Biochemist: The target is a serine O-acetyltransferase from Bacillota, possibly just one domain of it, and the binder is a 90-residue minibinder.
Target sequence: MSDLLIARARAALFEVIDPELGINIVDLGLVYDVQVNDDHATIKMTLTTPGCPLHDSIKNGVKSRLMLIDGINHVTVNLVWEPAWTPANMSSRALEKLS
Starting binder sequence: SAFMRFLRALKRQIRRQAIAVLRMARRFLRIARGARNRRETRRSIRIVERLKRRLRAVKVLLSKFLRLTEIKVYIAYKKLLRIIERERRQ

Here is the predicted structure of the unmutated complex.
């Protein structure tokens, strides 16, 4: 059951867009871990630029999208800075869009 | 390209903000040297607060420019690696 919710959560994260790059946060390689325990989703993620004022906007987008999933009633978003994001984190789809 | 036009616009905006910070710093030094009372002290504090806000804005814009430049360099590097790998297979 939790594996299904984890898969749904990852799919929903593809809908969360970094407003500066116009690319979803999964293809940018910003999502480090997705866990669901009972009805609580915990997302470990980073941002491309530490100290960017948009970090609240992205966190709120993550929370909003995951709260739409049946079976998820609580969402915690942990912003971490280790390991630091680099462009090597990006998927080939993200690289293609930015080429 | 659209990406290069965006980078040039960002560079111009960083320059404009830096010039504004320098002008405000000169104004602050003039007022601070002449401050004799509570009103002039408050005025100096307000100028420092505006300078701090502009400096933070410049730092954010500069960080954004550096990150976008890093992404562009990485993409060019990946393209070069593909060319080298293709030549080695022939």
């Amino acid at each position: 059951m939790s594996d299904l919710l984890i898969a749904r959560a990852r799919a929903a994260l593809f809908e969360v867009i970094d407003p500066e790059l116009g690319i979803n946060i999964v293809d940018l390689g910003l999502v480090y871990d997705v866990q669901v325990n009972d009805d609580h989703a915990t997302i470990k993620m980073t941002l491309t630029t530490p100290g960017c004022p948009l970090h609240d906007s992205i966190k709120n987008g993550v929370k909003s999208r995951l709260m739409l999933i049946d079976g998820i009633n609580h969402v915690t978003v942990n912003l971490v800075w280790e390991p630091a994001w680099t462009p090597a984190n990006m998927s080939s789809r993200a690289l293609e869009k930015l080429s | 390209s659209a990406f290069m036009r965006f980078l040039r616009a960002l560079k111009r905006q960083i320059r404009r903000q830096a010039i504004a910070v320098l002008r405000m710093a000169r104004r602050f030094l003039r007022i601070a040297r002449g401050a004799r009372n509570r009103r002039e002290t408050r005025r100096s504090i307000r100028i420092v607060e505006r300078l701090k806000r502009r400096l933070r804005a410049v730092k954010v814009l500069l960080s954004k420019f550096l990150r976008l430049t890093e992404i562009k360099v990485y993409i060019a590097y990946k393209k070069l690696l593909r060319i080298i790998e293709r030549e080695r297979r022939q």
Everything said here about structure or binding comes from a prediction model; none of it was measured at the bench.

What's the likely effect of Ile75Pro, in the binder's helix 3?

Structural biologist: Likely a loss in binding. In the starting design, the binder's Ile75 rests against the target's Leu98 and Ser99, a greasy side chain beside a largely greasy patch. With proline there, the model no longer settles on a confident pose, so no replacement contacts can be read. Proline lacks the backbone N-H that a helix uses for its hydrogen bonds, so the substitution probably disturbs helix 3 as well as removing the isoleucine. The starting design remains the running best.

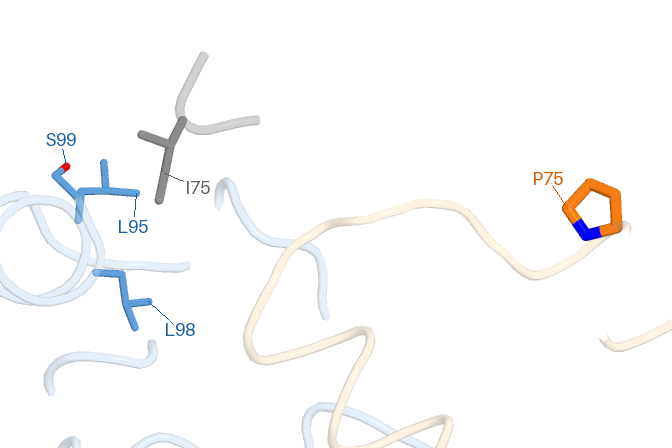
Close-up of Ile75Pro laid onto the earlier design's pose, with the old side chain in gray, the new one in orange and the target's Leu95, Leu98 and Ser99 in blue. Only one of the repeated predictions is pictured each time, with dashes for its possible hydrogen bonds; a bond that most other predictions lack is treated as absent in the text.

Biochemist: Give a verdict on Ala25Leu, in helix 1: tighter, looser, or same binding?

Structural biologist: Same, by the model's estimate. The binder's Ala25 has no steady contact with the target, and neither does the leucine that replaces it. The extra bulk appears to sit away from the interface, where it has nothing on the target to press against. The substitution is not carried forward.

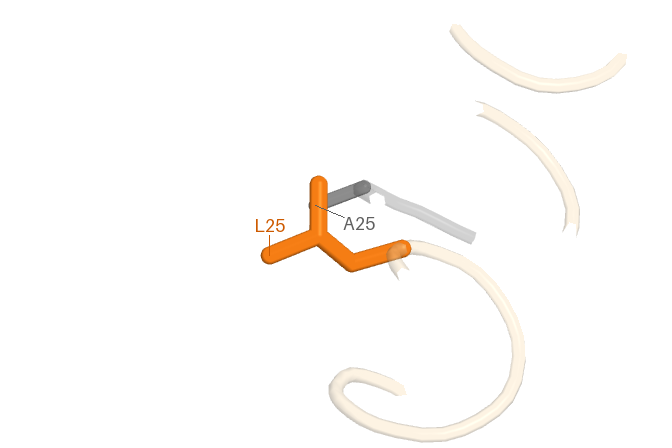
Close-up of Ala25Leu, with no target residue close enough to be drawn.

Biochemist: I would be grateful to learn whether the Lys64Met, Leu68Ala, Glu70Leu variant is expected to keep, gain or lose binding to the target. All three positions are in helix 3.

Structural biologist: It is likely to lose binding. Before the change, the binder's Lys64 lies against the target's Glu20, Leu68 makes only slight contact with Leu21, and Glu70 sits against Pro87. The mutant has no confident pose, so its new contacts are unknown. One plausible factor is that methionine cannot offer Glu20 the positive charge that lysine does. Still, three substitutions arrive together, and this result cannot divide the blame among them. The starting design stays in place.

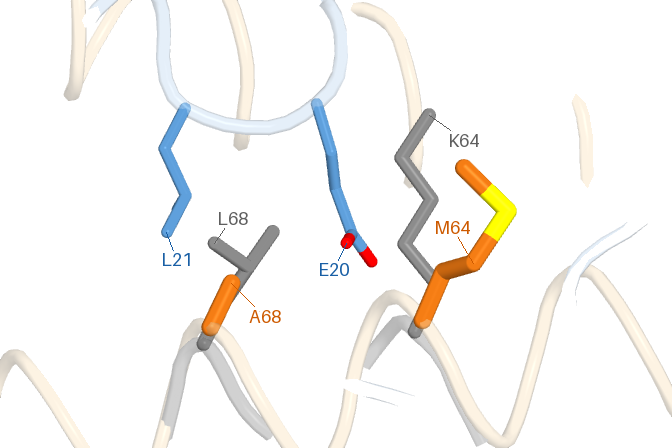
Close-up of Lys64Met and Leu68Ala, with the target's Glu20 and Leu21.

Biochemist: Would the Val60Tyr variant bind the target better or worse than the running best? Position 60 is in the loop leading into helix 3.

Structural biologist: Better than the running best, according to the prediction. The original Val60 only grazes the target's Pro53. Tyr60 hydrogen-bonds to the target's Glu20 and also packs against Glu20, Thr49, Gly51, Cys52 and Pro53. The likely reason is that tyrosine combines a broad ring with a polar hydroxyl, so it can cover this loop surface and still hydrogen-bond, while valine is small and wholly nonpolar. This mutant becomes the running best, and Tyr60 is carried forward.

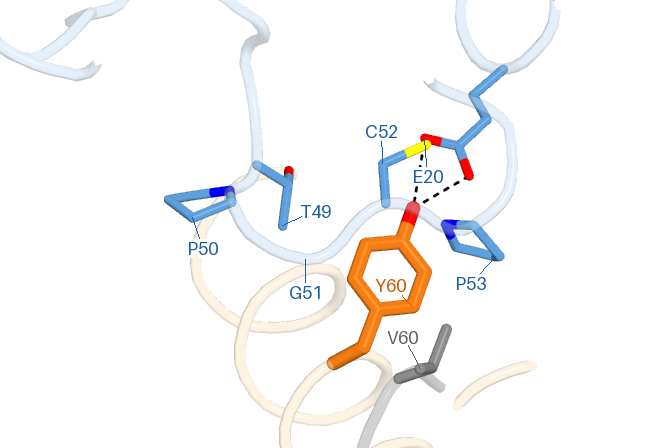
Close-up of Val60Tyr, with the target's Glu20, Thr49, Pro50, Gly51, Cys52 and Pro53.

Biochemist: What's the likely effect of Ala9Arg, Arg15Leu and Tyr60Val together? The first two are in helix 1, and the third restores the original residue at position 60.

Structural biologist: Likely a loss in binding. Positions 9 and 15 have no steady target contact before or after. At position 60, the hydrogen bond to the target's Glu20 disappears and the packing shrinks to Pro53 alone. Ile71 does pick up packing on the target's Leu21, but that evidently doesn't compensate. Losing tyrosine's ring and hydroxyl is the most natural explanation, in keeping with the previous comparison, though this mutant alone cannot prove it. The running best keeps Ala9, Arg15 and Tyr60.

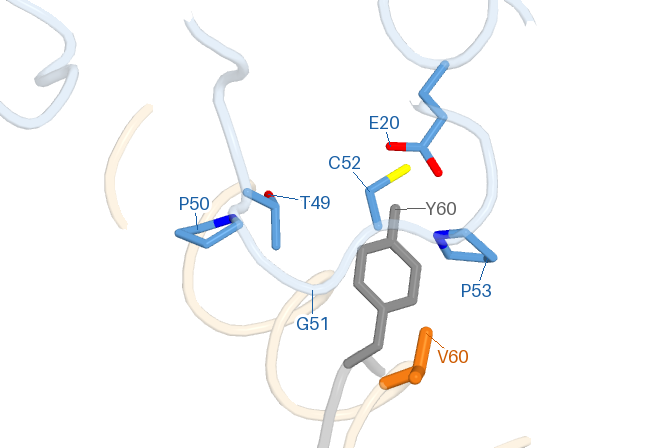
Close-up of Tyr60Val, with the target's Glu20, Thr49, Pro50, Gly51, Cys52 and Pro53.

Biochemist: Give a verdict on Lys64Glu, Leu68Arg, Glu70Leu: tighter, looser, or same binding?

Structural biologist: Looser, and by a large predicted margin. In the running best, the binder's Lys64 forms a salt bridge with the target's Glu20 as well as packing on it. Leu68 touches Leu21 lightly, and Glu70 packs on Pro87. The mutant yields no confident pose. Lys64Glu would put a negative charge where a positive one had faced Glu20, so repulsion is a reasonable suspect. The other two substitutions may contribute, and their shares cannot be separated. None is kept.

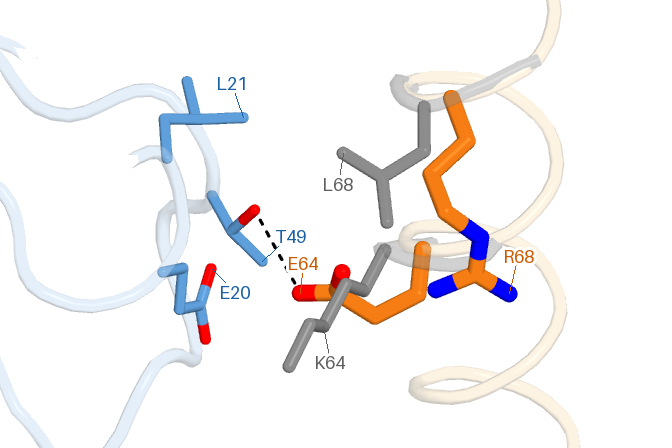
Close-up of Lys64Glu and Leu68Arg, with the target's Glu20, Leu21 and Thr49.

Biochemist: I would be grateful to learn whether the Tyr60Ala variant is expected to keep, gain or lose binding to the target.

Structural biologist: It is likely to lose binding. This is a single substitution, so the predicted loss belongs to position 60. Tyr60 had been hydrogen-bonded to the target's Glu20 and packed against Glu20, Thr49, Gly51, Cys52 and Pro53. Alanine has neither the ring nor the hydroxyl to do this, and the model finds no confident pose for the mutant. Tyr60 stays in the running best.

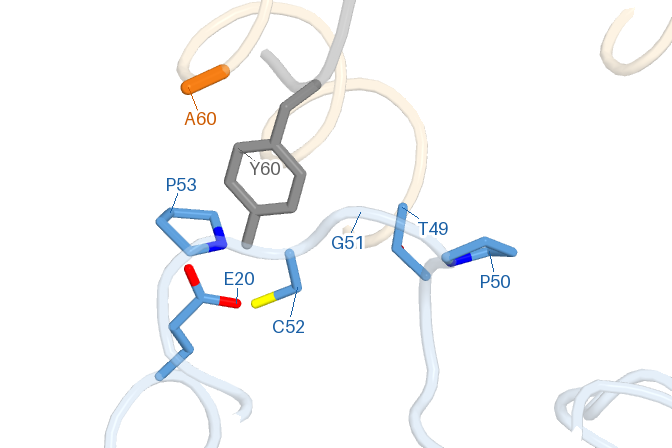
Close-up of Tyr60Ala, with the target's Glu20, Thr49, Pro50, Gly51, Cys52 and Pro53.

Biochemist: Would the Gly34Asn, Arg54Glu, Leu81Lys variant bind the target better or worse than the running best? These lie in a loop, helix 2 and helix 3.

Structural biologist: Neither; the prediction is about the same. None of the three binder residues steadily touches the target, before or after. Even the charge reversal at position 54 makes no visible difference, presumably because no target residue is near enough to feel it strongly. The running best is unchanged.

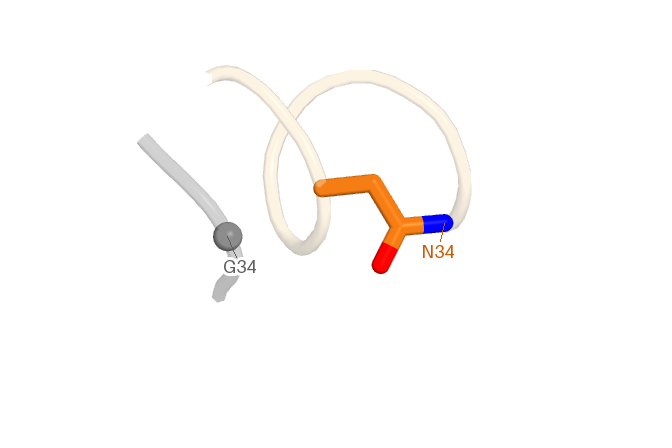
Close-up of Gly34Asn, with no target residue close enough to be drawn.

Biochemist: What's the likely effect of Ala18Ile, Lys52Glu and Leu62Thr together? They are in helix 1, helix 2 and the loop before helix 3.

Structural biologist: Likely a gain in binding, and a large one. None of the three side chains steadily contacts the target in either design, yet the predicted pose shifts. The binder's Phe3 now packs on the target's Gly51, and Phe6 on Thr49 and Pro50. In exchange, Tyr60 gives up its hydrogen bond to Glu20 and its packing on Thr49 and Gly51. The gain may come from bringing helix 1's two aromatic rings onto the target, but the contacts don't show how these substitutions cause the shift, or which of them matters. All three are carried forward in the new running best.

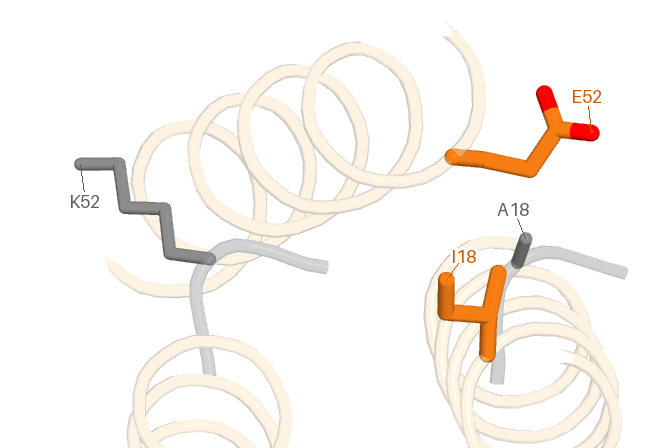
Close-up of Ala18Ile and Lys52Glu, with the old binder laid onto the new pose and no target residue close enough to be drawn.

Biochemist: Give a verdict on Arg67Gln, in helix 3: tighter, looser, or same binding?

Structural biologist: Looser, with a large predicted drop. In the running best, the side chain of the binder's Arg67 hydrogen-bonds to the backbone of the target's Thr48 and to Thr49, and it packs on Thr48 and Trp85. Glutamine is polar too, but it is shorter and uncharged, and probably cannot cover all of those roles. The mutant has no confident pose. Arg67 is retained.

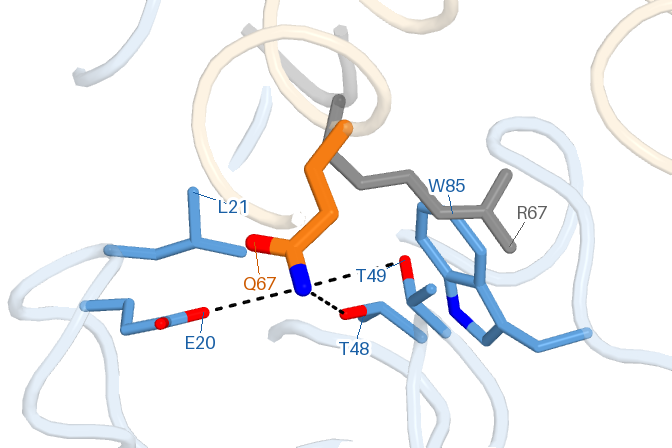
Close-up of Arg67Gln, with the target's Glu20, Leu21, Thr48, Thr49 and Trp85.

Biochemist: I would be grateful to learn whether the Arg67Asn variant is expected to keep, gain or lose binding to the target.

Structural biologist: It is likely to lose binding, again by a large margin. The same set of Arg67 contacts is at stake: the hydrogen bonds to Thr48's backbone and to Thr49, and the packing on Thr48 and Trp85. Asparagine is shorter still and also uncharged, so the same inference holds: a polar group alone does not seem to be enough here. Once more no confident pose emerges, and the running best keeps its arginine.

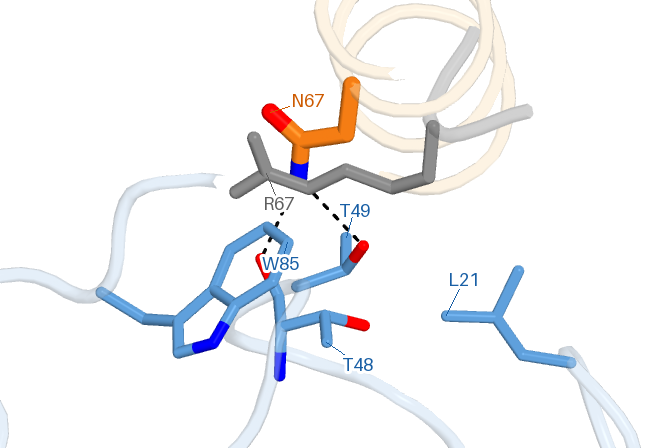
Close-up of Arg67Asn, with the target's Leu21, Thr48, Thr49 and Trp85.

Biochemist: Would the Ala9Arg variant, now on its own, bind the target better or worse than the running best?

Structural biologist: Neither; about the same is expected. Position 9 in the binder's helix 1 has no steady target contact with alanine or with arginine, so the new charge seems to find no partner. This also makes Ala9Arg a less likely culprit in the earlier triple mutant, although that one was built on a different background. The substitution is not adopted.

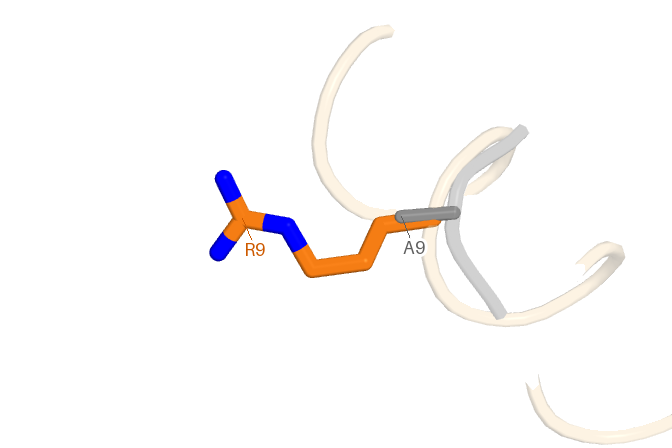
Close-up of Ala9Arg, with no target residue close enough to be drawn.

Biochemist: What's the likely effect of Ala20Lys, also in helix 1?

Structural biologist: Likely no real change. Neither the binder's Ala20 nor the replacement lysine makes steady contact with the target. A longer, charged side chain probably changes little when it lies outside the interface. Ala20 remains in the running best.

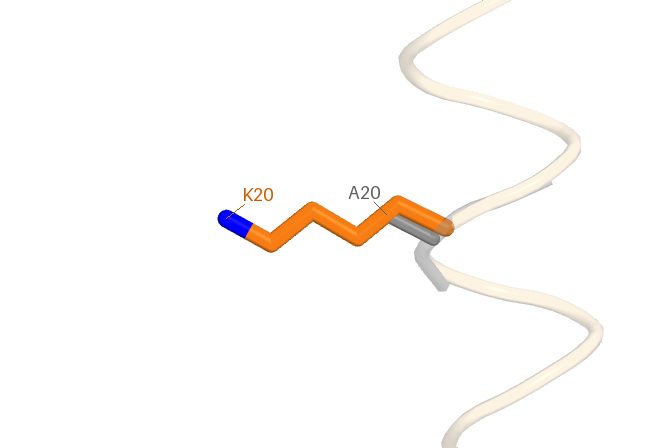
Close-up of Ala20Lys, with no target residue close enough to be drawn.

Biochemist: Give a verdict on Phe3Tyr, Ser63Leu, Lys64Arg: tighter, looser, or same binding? The first is in helix 1, the others in helix 3.

Structural biologist: Looser, by a large predicted margin. Tyr3 gains a hydrogen bond to the backbone of the target's Gly51 but loses Phe3's packing on Gly51 and Cys52. Leu63 still packs on Thr49, but Ser63's hydrogen bonds to Glu20 and Thr49 are gone, as expected when a nonpolar side chain replaces a hydroxyl. Arg64 keeps its hold on Glu20, with a salt bridge. Elsewhere, Phe6 trades Thr49 for Trp81, Leu10 reaches Pro50, Arg67 bonds to Trp85's backbone, and Leu68 leaves Leu21 and Leu98. The losses seem to outweigh the gains, but no single substitution can be blamed. None is kept.

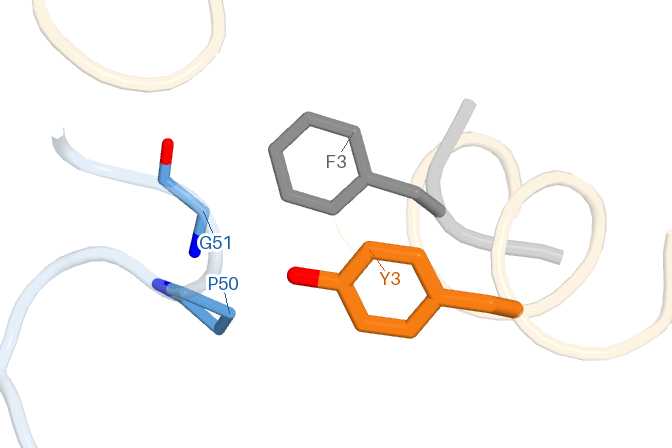
Close-up of Phe3Tyr, with the old binder laid onto the new pose and the target's Pro50 and Gly51.

Biochemist: I would be grateful to learn whether the Phe6Met, Glu70Trp, Ile71Val variant is expected to keep, gain or lose binding to the target.

Structural biologist: It is likely to lose binding, and heavily. Met6 still packs on the target's Thr49 and Pro50, as Phe6 did. Trp70 reaches Trp85 and Thr86 in addition to Glu70's original partner, Pro87. Val71 keeps Pro87, Met90 and Leu98 but drops Leu21 and Trp85, plausibly because valine is smaller than isoleucine. The three effects are tangled together, so the cause stays open. The running best stands.

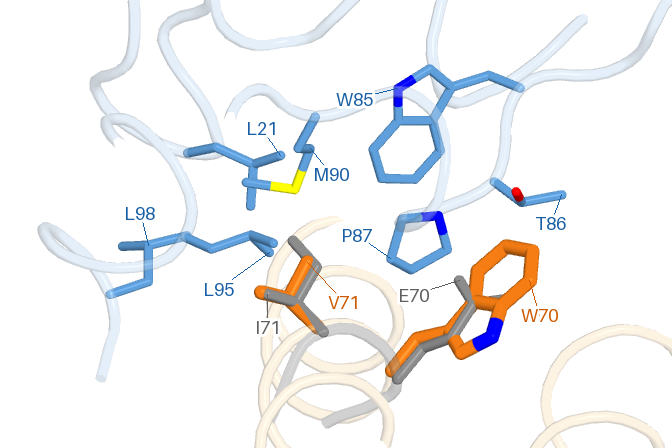
Close-up of Ile71Val and Glu70Trp, with the target's Leu21, Trp85, Thr86, Pro87, Met90, Leu95 and Leu98.

Biochemist: Would the Glu70Trp variant by itself bind the target better or worse than the running best?

Structural biologist: Worse than the running best, the model suggests. Trp70 itself gains packing, touching the target's Trp85 and Thr86 as well as Pro87. Its neighbors pay for it: Ser63 no longer packs on Thr49, and Arg67 loses its hydrogen bond to Thr48's backbone and its packing on Trp85. Arg67 instead forms salt bridges with Asp18 and Glu20 and packs on Leu21. The bulky ring may be displacing arginine from a better arrangement. Glu70 is kept.

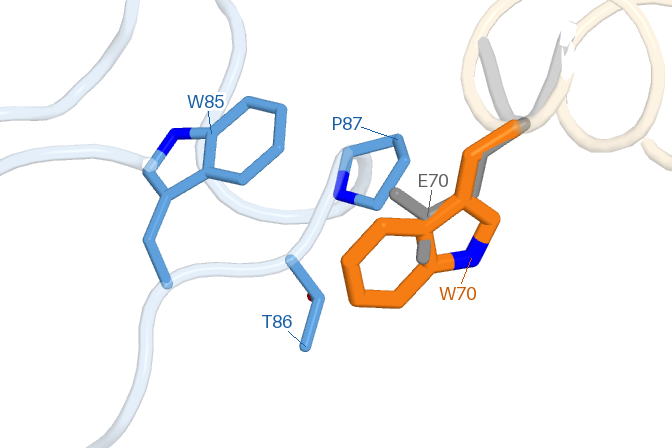
Close-up of Glu70Trp, with the target's Trp85, Thr86 and Pro87.

Biochemist: What's the likely effect of Glu70Phe?

Structural biologist: Likely a large loss in binding. Phe70 packs on the target's Trp85 and Pro87, and the surroundings change just as they do with tryptophan: Ser63 leaves Thr49, while Arg67 exchanges Thr48's backbone and Trp85 for Asp18, Glu20 and Leu21. An aromatic ring here again seems to cost more than its own contacts return. Why phenylalanine fares worse than tryptophan is not clear from the contacts, beyond its missing Thr86. The running best is unchanged.

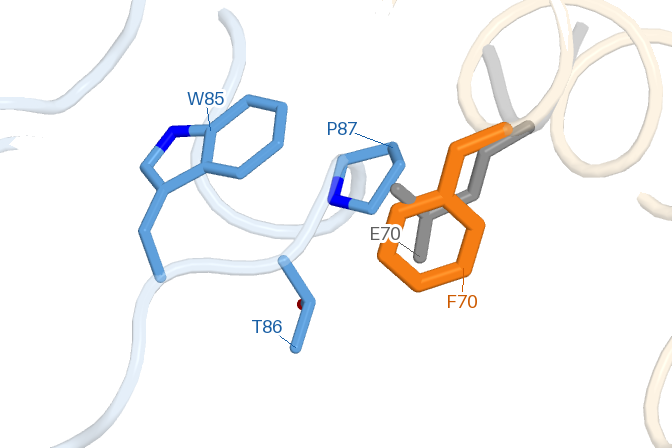
Close-up of Glu70Phe, with the target's Trp85, Thr86 and Pro87.

Biochemist: Give a verdict on Arg15Leu, Ala32Val, Gly34Asn: tighter, looser, or same binding? Position 15 is in helix 1, and the other two are in a loop.

Structural biologist: Same, as far as the model can tell. None of these binder positions steadily touches the target before or after substitution, so changes in size and charge there probably have little to act on. They are not carried forward.

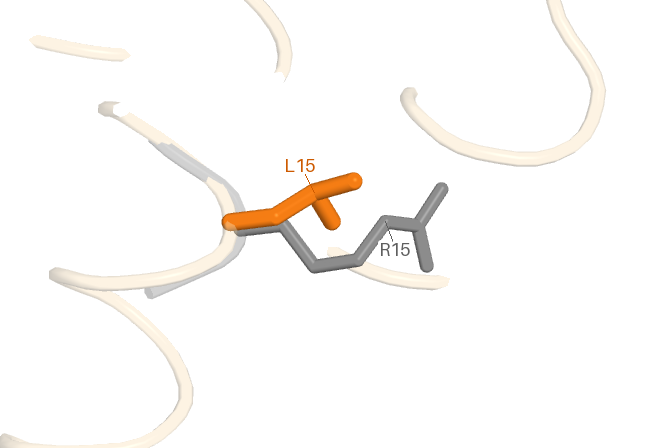
Close-up of Arg15Leu, with no target residue close enough to be drawn.

Biochemist: Which design is the overall best, then?

Structural biologist: The mutant that added Ala18Ile, Lys52Glu and Leu62Thr to Val60Tyr. It is predicted to bind far better than the starting design, with a confident interface.
Final binder sequence: SAFMRFLRALKRQIRRQIIAVLRMARRFLRIARGARNRRETRRSIRIVERLERRLRAVKYLTSKFLRLTEIKVYIAYKKLLRIIERERRQ

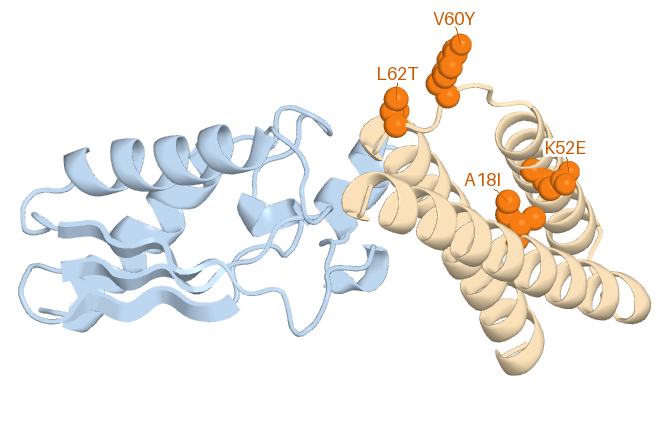
The whole final complex, with the target in pale blue, the binder in pale orange and the side chains that differ from the start as orange spheres.

Biochemist: What does this target want from a binder?

Structural biologist: The predictions favor a helix 3 that carries most of the interface, with helix 1 adding aromatic packing.

Arginine at 67 has the clearest support: it serves the target's Thr48, Thr49 and Trp85, and both shorter, uncharged replacements are predicted to be much weaker. Position 64 appears to suit a positive charge facing Glu20, though it was only ever changed alongside other residues. Ser63 offers hydrogen bonds to Glu20 and Thr49, with the same caveat.

Farther along, Leu68, Ile71 and Ile75 give the target's greasy surface, including Leu21, Met90 and Leu98, nonpolar side chains to pack against. Proline at 75 is best avoided. Glu70 is better left alone, since large aromatics there gain contacts of their own but disturb Arg67. Tyr74, which packs on Pro87, Ala88 and Leu95, was never varied.

In helix 1, Phe3 and Phe6 cover Gly51, Cys52, Thr49 and Pro50, and their arrival accompanies the largest predicted gain. Tyrosine at 60 clearly beats valine and alanine in the earlier pose, but its role shrinks after the shift and was not retested there.

Substitutions at positions that don't touch the target mostly change nothing. The exception is the trio at 18, 52 and 62, a reminder that residues outside the interface may still influence how the binder docks.